# Substitutions in a minibinder against a RelE/ParE family toxin

The target, a type II toxin-antitoxin system RelE/ParE family toxin: MLPSRIKYADEKVQKEFERLKEKNPELYKWINNAMDILEEDAHSGIQIQKRLIPYEYIKKYSVDNLWKYNLPKGWRLIYFIGHEEIVVICIILEWFDHKRYERRFRY

The starting design, an 89-residue minibinder: HDDDDDNAPVDPEDAREINRLFRIIFRILRRLAALKAQGDGNEAEIARLFRQLEQNYRRFLQLSRRNGRRRFYHMRRAVVRAIWRLLDQ

Here is the predicted structure of the unmutated complex.
């Protein structure tokens, strides 16, 4: 796989991420490091099995794949992989602490 | 816990191969840029060069990451940015 482009699902996600620089600088740093890793290889995360994708993501973003990237202290970054012609796009959706991740993905 | 990015010894054979792959990747990128500037008629060679680029990039990434996350970071960023510049043309 060639390098990917990092994009945000929408402006709200991008603005929430930018606010982390002041609200939670440690998480901001971890997500930036994760985005560098994902730019190098979008498959660096763990793919969530298709049958386990929460419907909210399908409904809102029409995704057919969903990935998590493990961050320190039980946080997860949620993204999906798309393509524009030959360009791989890594689309950042959300990030959760461990408790919120388990609620969203509990089966 | 130890810092496995900067404190791990670099395998000398990996360092040599990382540098070789870096040079190969940029040679491929220059050829791709030249072929794209020539226009139509080069589709098969362009496709072949993209396959070679991907193969060399994957090996470069594997080796550079194996020798510490930070040690070859700037080389990885240089390659990533160069590939993006080519794809944005």

The target site combines nonpolar residues (Met1, Leu2, Pro3, Ile86 and Val87), a positively charged Arg5, and an acidic helical stretch carrying Asp36, Glu39 and Glu40. The binder meets it mainly with its second and third helices.

All structures and effects on binding here are computed, not measured. Each trial modifies the best design so far, called the reference.

## Trial 1: R77K and W84F

Relative to the starting design, R77K with W84F improves predicted binding. On the binder's third helix, Lys77 keeps arginine's salt bridge to target Glu39 and adds one to Asp36. Phe84 gives up tryptophan's hydrogen bond to the backbone of target Ser4 but gains packing against Pro3. Either could explain the gain, and both carry forward.

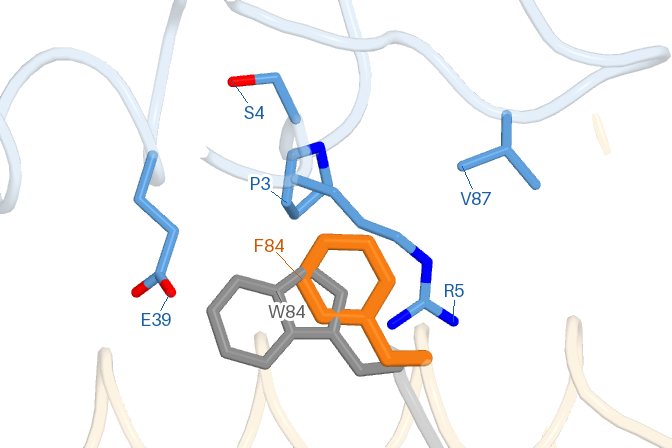
W84F beside target Pro3, Ser4, Arg5 and Glu39, with the old side chain gray, the new one orange and target residues blue. Each close-up shows one of several predicted models, with close polar atoms joined by dashes; the text follows the consensus of the predictions, so the two can differ.

## Trial 2: R65M and F84V

What R65M and F84V do is sharply reduce predicted binding. Arg65, on the binder's second helix, pairs with target Glu40 and hydrogen-bonds to the Ile37 backbone; uncharged methionine makes no lasting contact. Valine only grazes target Pro3 and Ser4, where phenylalanine's ring lies across a broader surface. The reference stands.

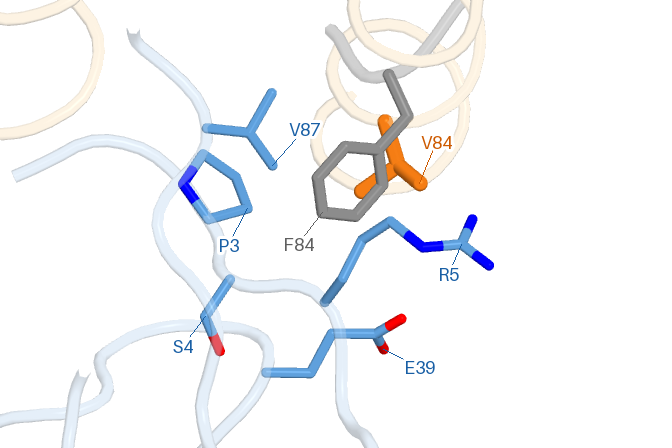
F84V beside target Pro3, Ser4, Arg5 and Glu39.

## Trial 3: E54S and R76K

E54S with R76K: a better predicted binder. Ser54, on the binder's second helix, keeps the hydrogen bond to the backbone of target Met1 while losing contact with Leu2. Binder Tyr57 now also rests against that methionine. Lys76 preserves arginine's packing and salt bridge with target Glu40. Shedding a negative charge may suit this partly acidic site, though the effects are not separated. Both substitutions are kept.

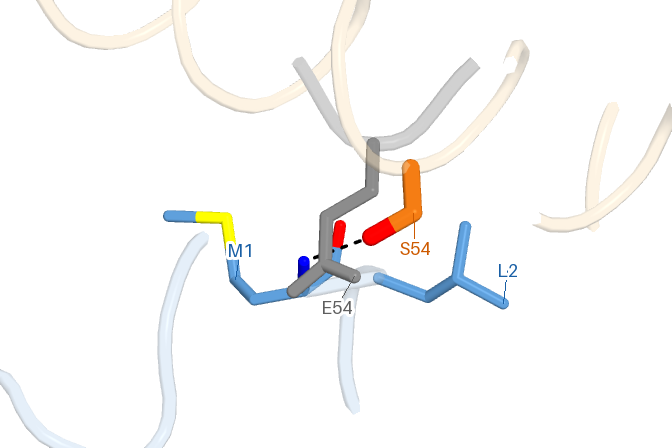
E54S next to target Met1 and Leu2.

## Trial 4: S54R and K77R

With S54R and K77R in place, the binder is predicted to roughly match the reference. Arg54 trades serine's hydrogen bond for added packing against target Leu2. Arg77 holds target Glu39 but loses Asp36. The gains and losses may offset each other, and neither substitution is adopted.

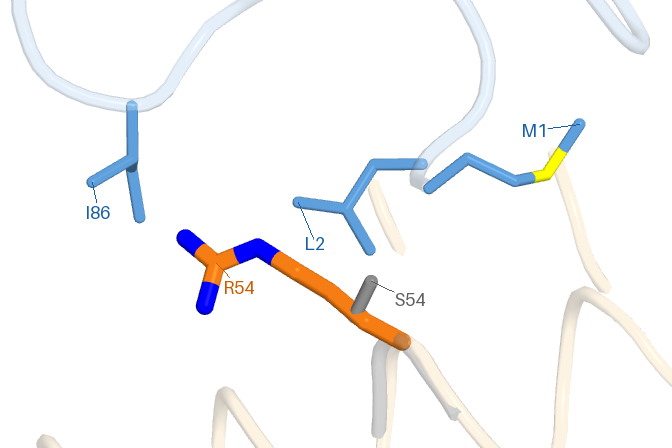
S54R with target Met1, Leu2 and Ile86.

## Trial 5: S54V and Y73H

The S54V and Y73H variant is computed to bind worse than the reference. Valine sits against target Leu2 but has no hydroxyl to bond with the Met1 backbone. Binder position 73 only brushes target Asp36 as either tyrosine or histidine, so the change at 54 seems the likelier cause. Both are dropped.

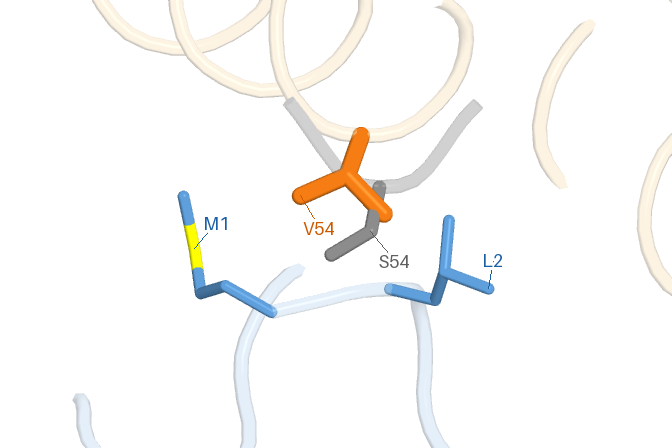
S54V next to target Met1 and Leu2.

## Trial 6: S54E and K77R

Relative to the reference, predicted binding deteriorates with S54E and K77R. Glu54 keeps the hydrogen bond to target Met1, but binder Tyr57 and Arg58 lose their packing there, and Arg77 again lacks the bridge to target Asp36. This variant differs from trial 4 only at position 54, so glutamate fares worse there than arginine, plausibly because of its charge. The reference is unchanged.

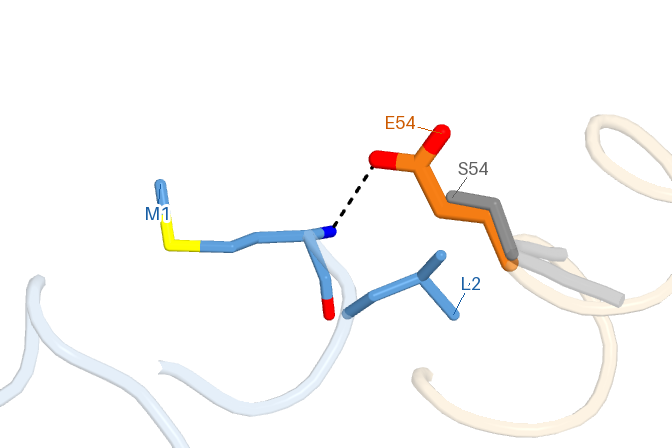
S54E next to target Met1 and Leu2.

## Trial 7: L53I, F84W and D88Q

Together, L53I, F84W and D88Q reduce predicted binding. Ile53 loses most of leucine's contact with target Leu2. Trp84 regains the hydrogen bond to target Ser4 but leaves Pro3, and neutral Gln88 cannot maintain aspartate's salt bridge to target Arg5. Any of these losses could matter, and none of the substitutions is kept.

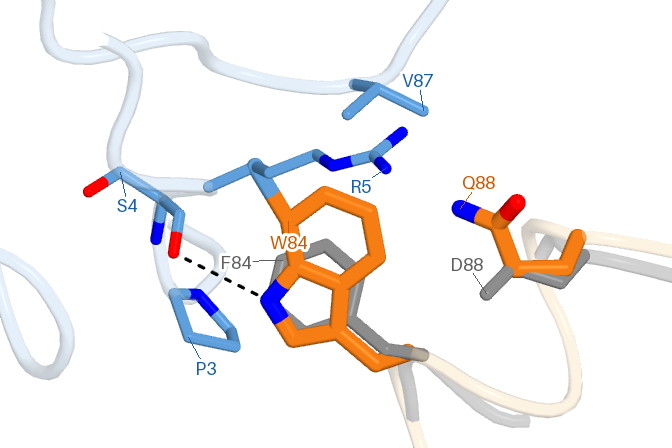
F84W and D88Q beside target Pro3, Ser4, Arg5 and Val87.

## Trial 8: R65N and F84Y

R65N with F84Y: a far worse predicted binder. The short Asn65 scarcely reaches target Glu40, losing arginine's salt bridge and its hydrogen bonds to Ile37 and Ser44. Tyr84 retains the ring packing and adds hydrogen bonds to the target backbone at Ser4 and Arg5. That suggests the damage comes from position 65. The pair is discarded.

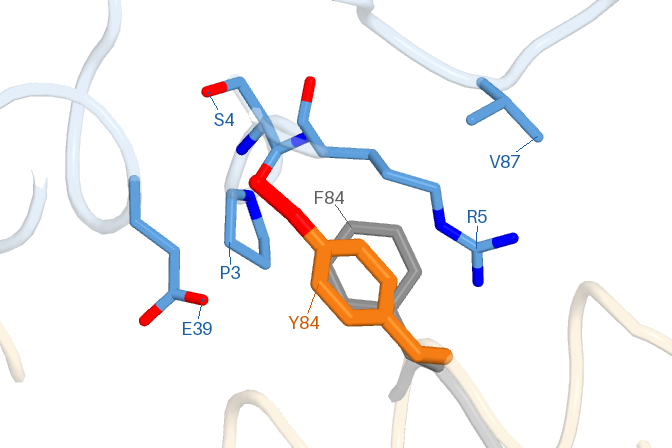
F84Y beside target Pro3, Ser4, Arg5 and Glu39.

## Trial 9: S54M and R65K

With S54M and R65K in place, the binder is expected to underperform the reference. Met54 lies against target Met1 and Leu2 without serine's hydrogen bond. Lys65 remains positive yet finds no stable partner, which suggests that this position needs arginine's reach and multiple hydrogen-bond donors as well as its charge. Neither carries forward.

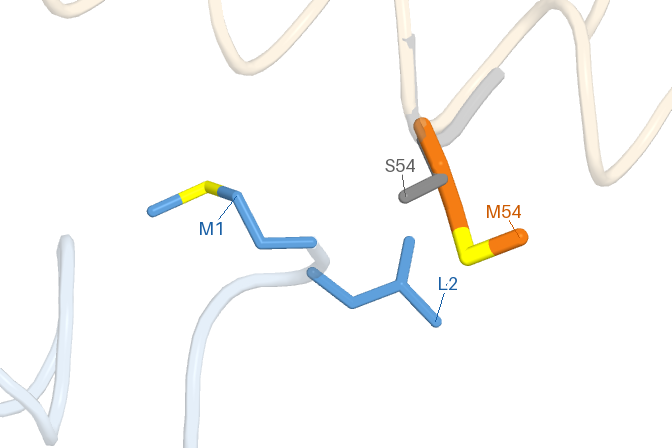
S54M next to target Met1 and Leu2.

## Trial 10: S54E and F84R

The S54E and F84R variant is computed to bind far worse than the reference. Arg84 gains a salt bridge to target Glu39, but gives up packing against Pro3 and Ser4 and brings a positive charge close to Arg5. Glu54 keeps its hydrogen bond, while binder Arg58 loses touch with target Met1. Repulsion at 84 may compound an unfavorable glutamate at 54. The reference stays.

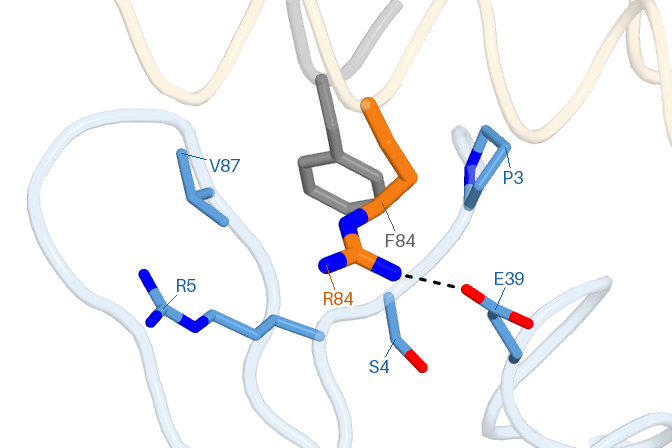
F84R beside target Pro3, Ser4, Arg5 and Glu39.

## Trial 11: L53R, K76Y and K77Y

Predicted binding deteriorates steeply with L53R, K76Y and K77Y. The variant cannot be placed reliably on the target, so its contacts are unknown. In the reference, Leu53 lies against target Leu2 and the two lysines pair with target Asp36, Glu39 and Glu40. Charging a nonpolar contact while neutralizing those lysines plausibly undermines both areas. All three are dropped.

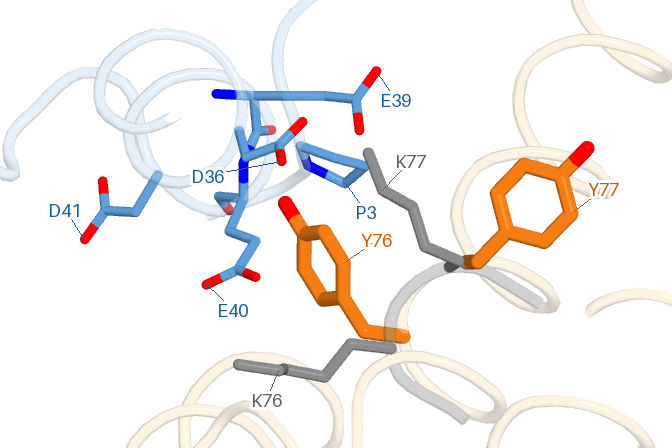
K76Y and K77Y near target Asp36, Glu39 and Glu40, with the variant laid onto the reference's pose.

## Trial 12: L61S and D88A

What L61S and D88A do is greatly weaken predicted binding. Ser61 loses most of leucine's packing against target Glu40, and Ala88 cannot pair with target Arg5. Binder Arg65 also loses its hydrogen bonds to target Ile37 and Ser44, so Leu61, one helical turn away, may help position it. The reference stands.

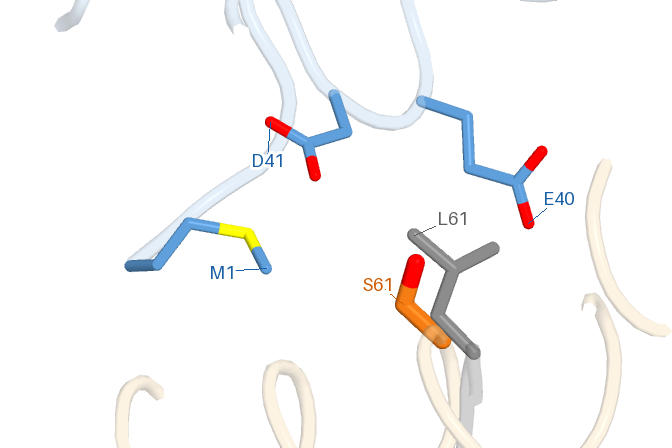
L61S with target Met1, Glu40 and Asp41.

## Trial 13: F50Y, R58K and L87W

F50Y, R58K and L87W: a better predicted binder. Tyr50 and Lys58 keep their predecessors' contacts with target Ile86 and Met1, respectively. Near the end of the binder's third helix, Trp87 leaves target Ile86 but retains Val87 and reaches Leu2 and Arg5. The backbone of binder Phe84 also gains a hydrogen bond to target Arg5. Tryptophan's broad ring is a plausible contributor, though it is not tested alone. All three enter the reference.

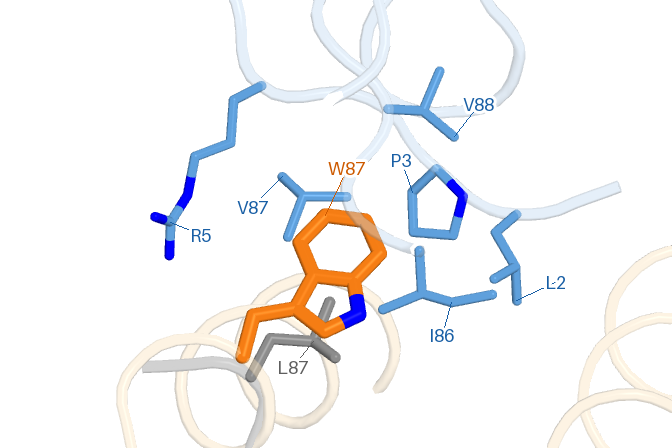
L87W among target Leu2, Arg5, Ile86 and Val87.

## Trial 14: I83M and D88E

With I83M and D88E in place, modelled binding falls below the reference. Met83 keeps isoleucine's contact with target Pro3 and adds Leu2, while Glu88 still pairs with target Arg5. However, binder Phe84 loses its backbone hydrogen bond to that arginine, perhaps because the longer side chains shift the local fit. Neither is kept.

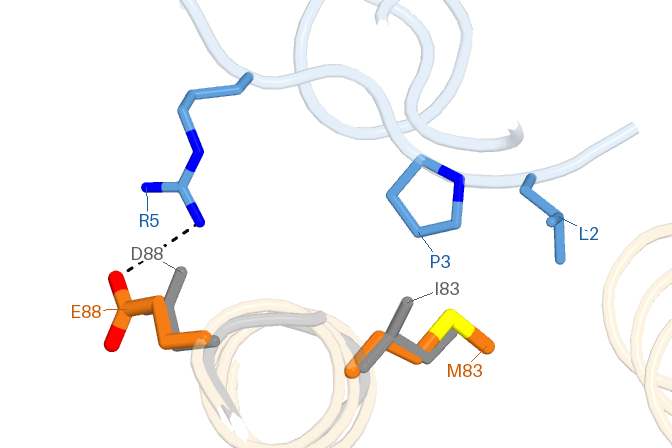
I83M and D88E beside target Leu2, Pro3 and Arg5.

## Trial 15: R69Q, K76R and F84H

The R69Q, K76R and F84H variant is computed to bind about as well as the reference. Binder loop position 69 has no persistent contact before or after, and Arg76 engages target Glu40 as lysine does. His84 packs less widely than phenylalanine but adds a hydrogen bond to the backbone of target Ser4, possibly an even trade. The reference is retained.

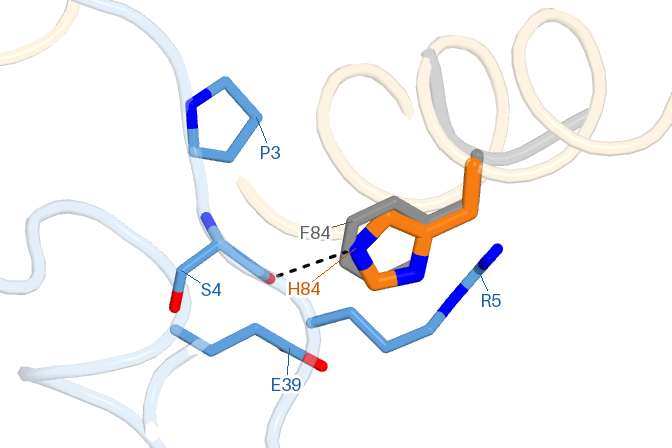
F84H beside target Pro3, Ser4, Arg5 and Glu39.

## Trial 16: S54E and W87I

Relative to the reference, S54E with W87I lowers predicted binding. The smaller Ile87 touches target Val87 but no longer Leu2 or Arg5. Glu54 packs against target Met1, while binder Tyr57, Lys58 and Leu61 all lose contact with it. Both changes may contribute, and neither is adopted.

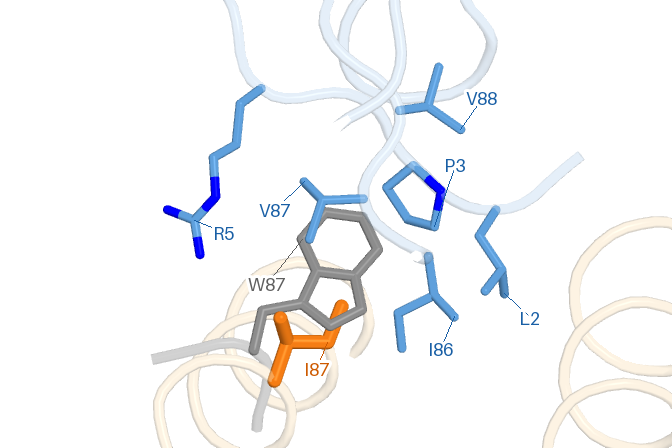
W87I among target Leu2, Arg5, Ile86 and Val87.

## The final design

The best design comes from trial 13 and is predicted to bind far better than the start, with a confidently modelled interface. It carries F50Y, E54S, R58K, R76K, R77K, W84F and L87W.

Its sequence: HDDDDDNAPVDPEDAREINRLFRIIFRILRRLAALKAQGDGNEAEIARLYRQLSQNYKRFLQLSRRNGRRRFYHMKKAVVRAIFRLWDQ

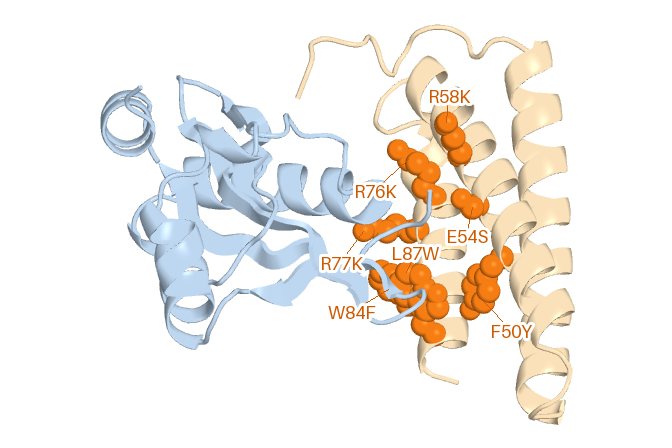
The final complex, with the target pale blue, the binder pale orange and side chains that differ from the start as orange spheres.

## What this target wants from a binder

Because substitutions come in groups, individual preferences are mostly inferred. The predictions favor positive side chains facing the target's acidic helix: arginine specifically at binder position 65, lysine or arginine at 76, and lysine at 77 to reach both target Asp36 and Glu39.

Around the target's N-terminus, they favor packing from binder Leu53, Tyr57, Leu61 and Ile83, a hydrogen-bonding serine at 54 (arginine appears tolerated), a ring such as phenylalanine or histidine at 84, and tryptophan at 87. Binder Asp88 supplies the negative partner for target Arg5.

They disfavor replacing binder Arg65, putting glutamate at 54, placing arginine at 84 beside target Arg5, and combinations that remove the salt bridges at 76, 77 or 88 or shrink the side chains at 61 or 87.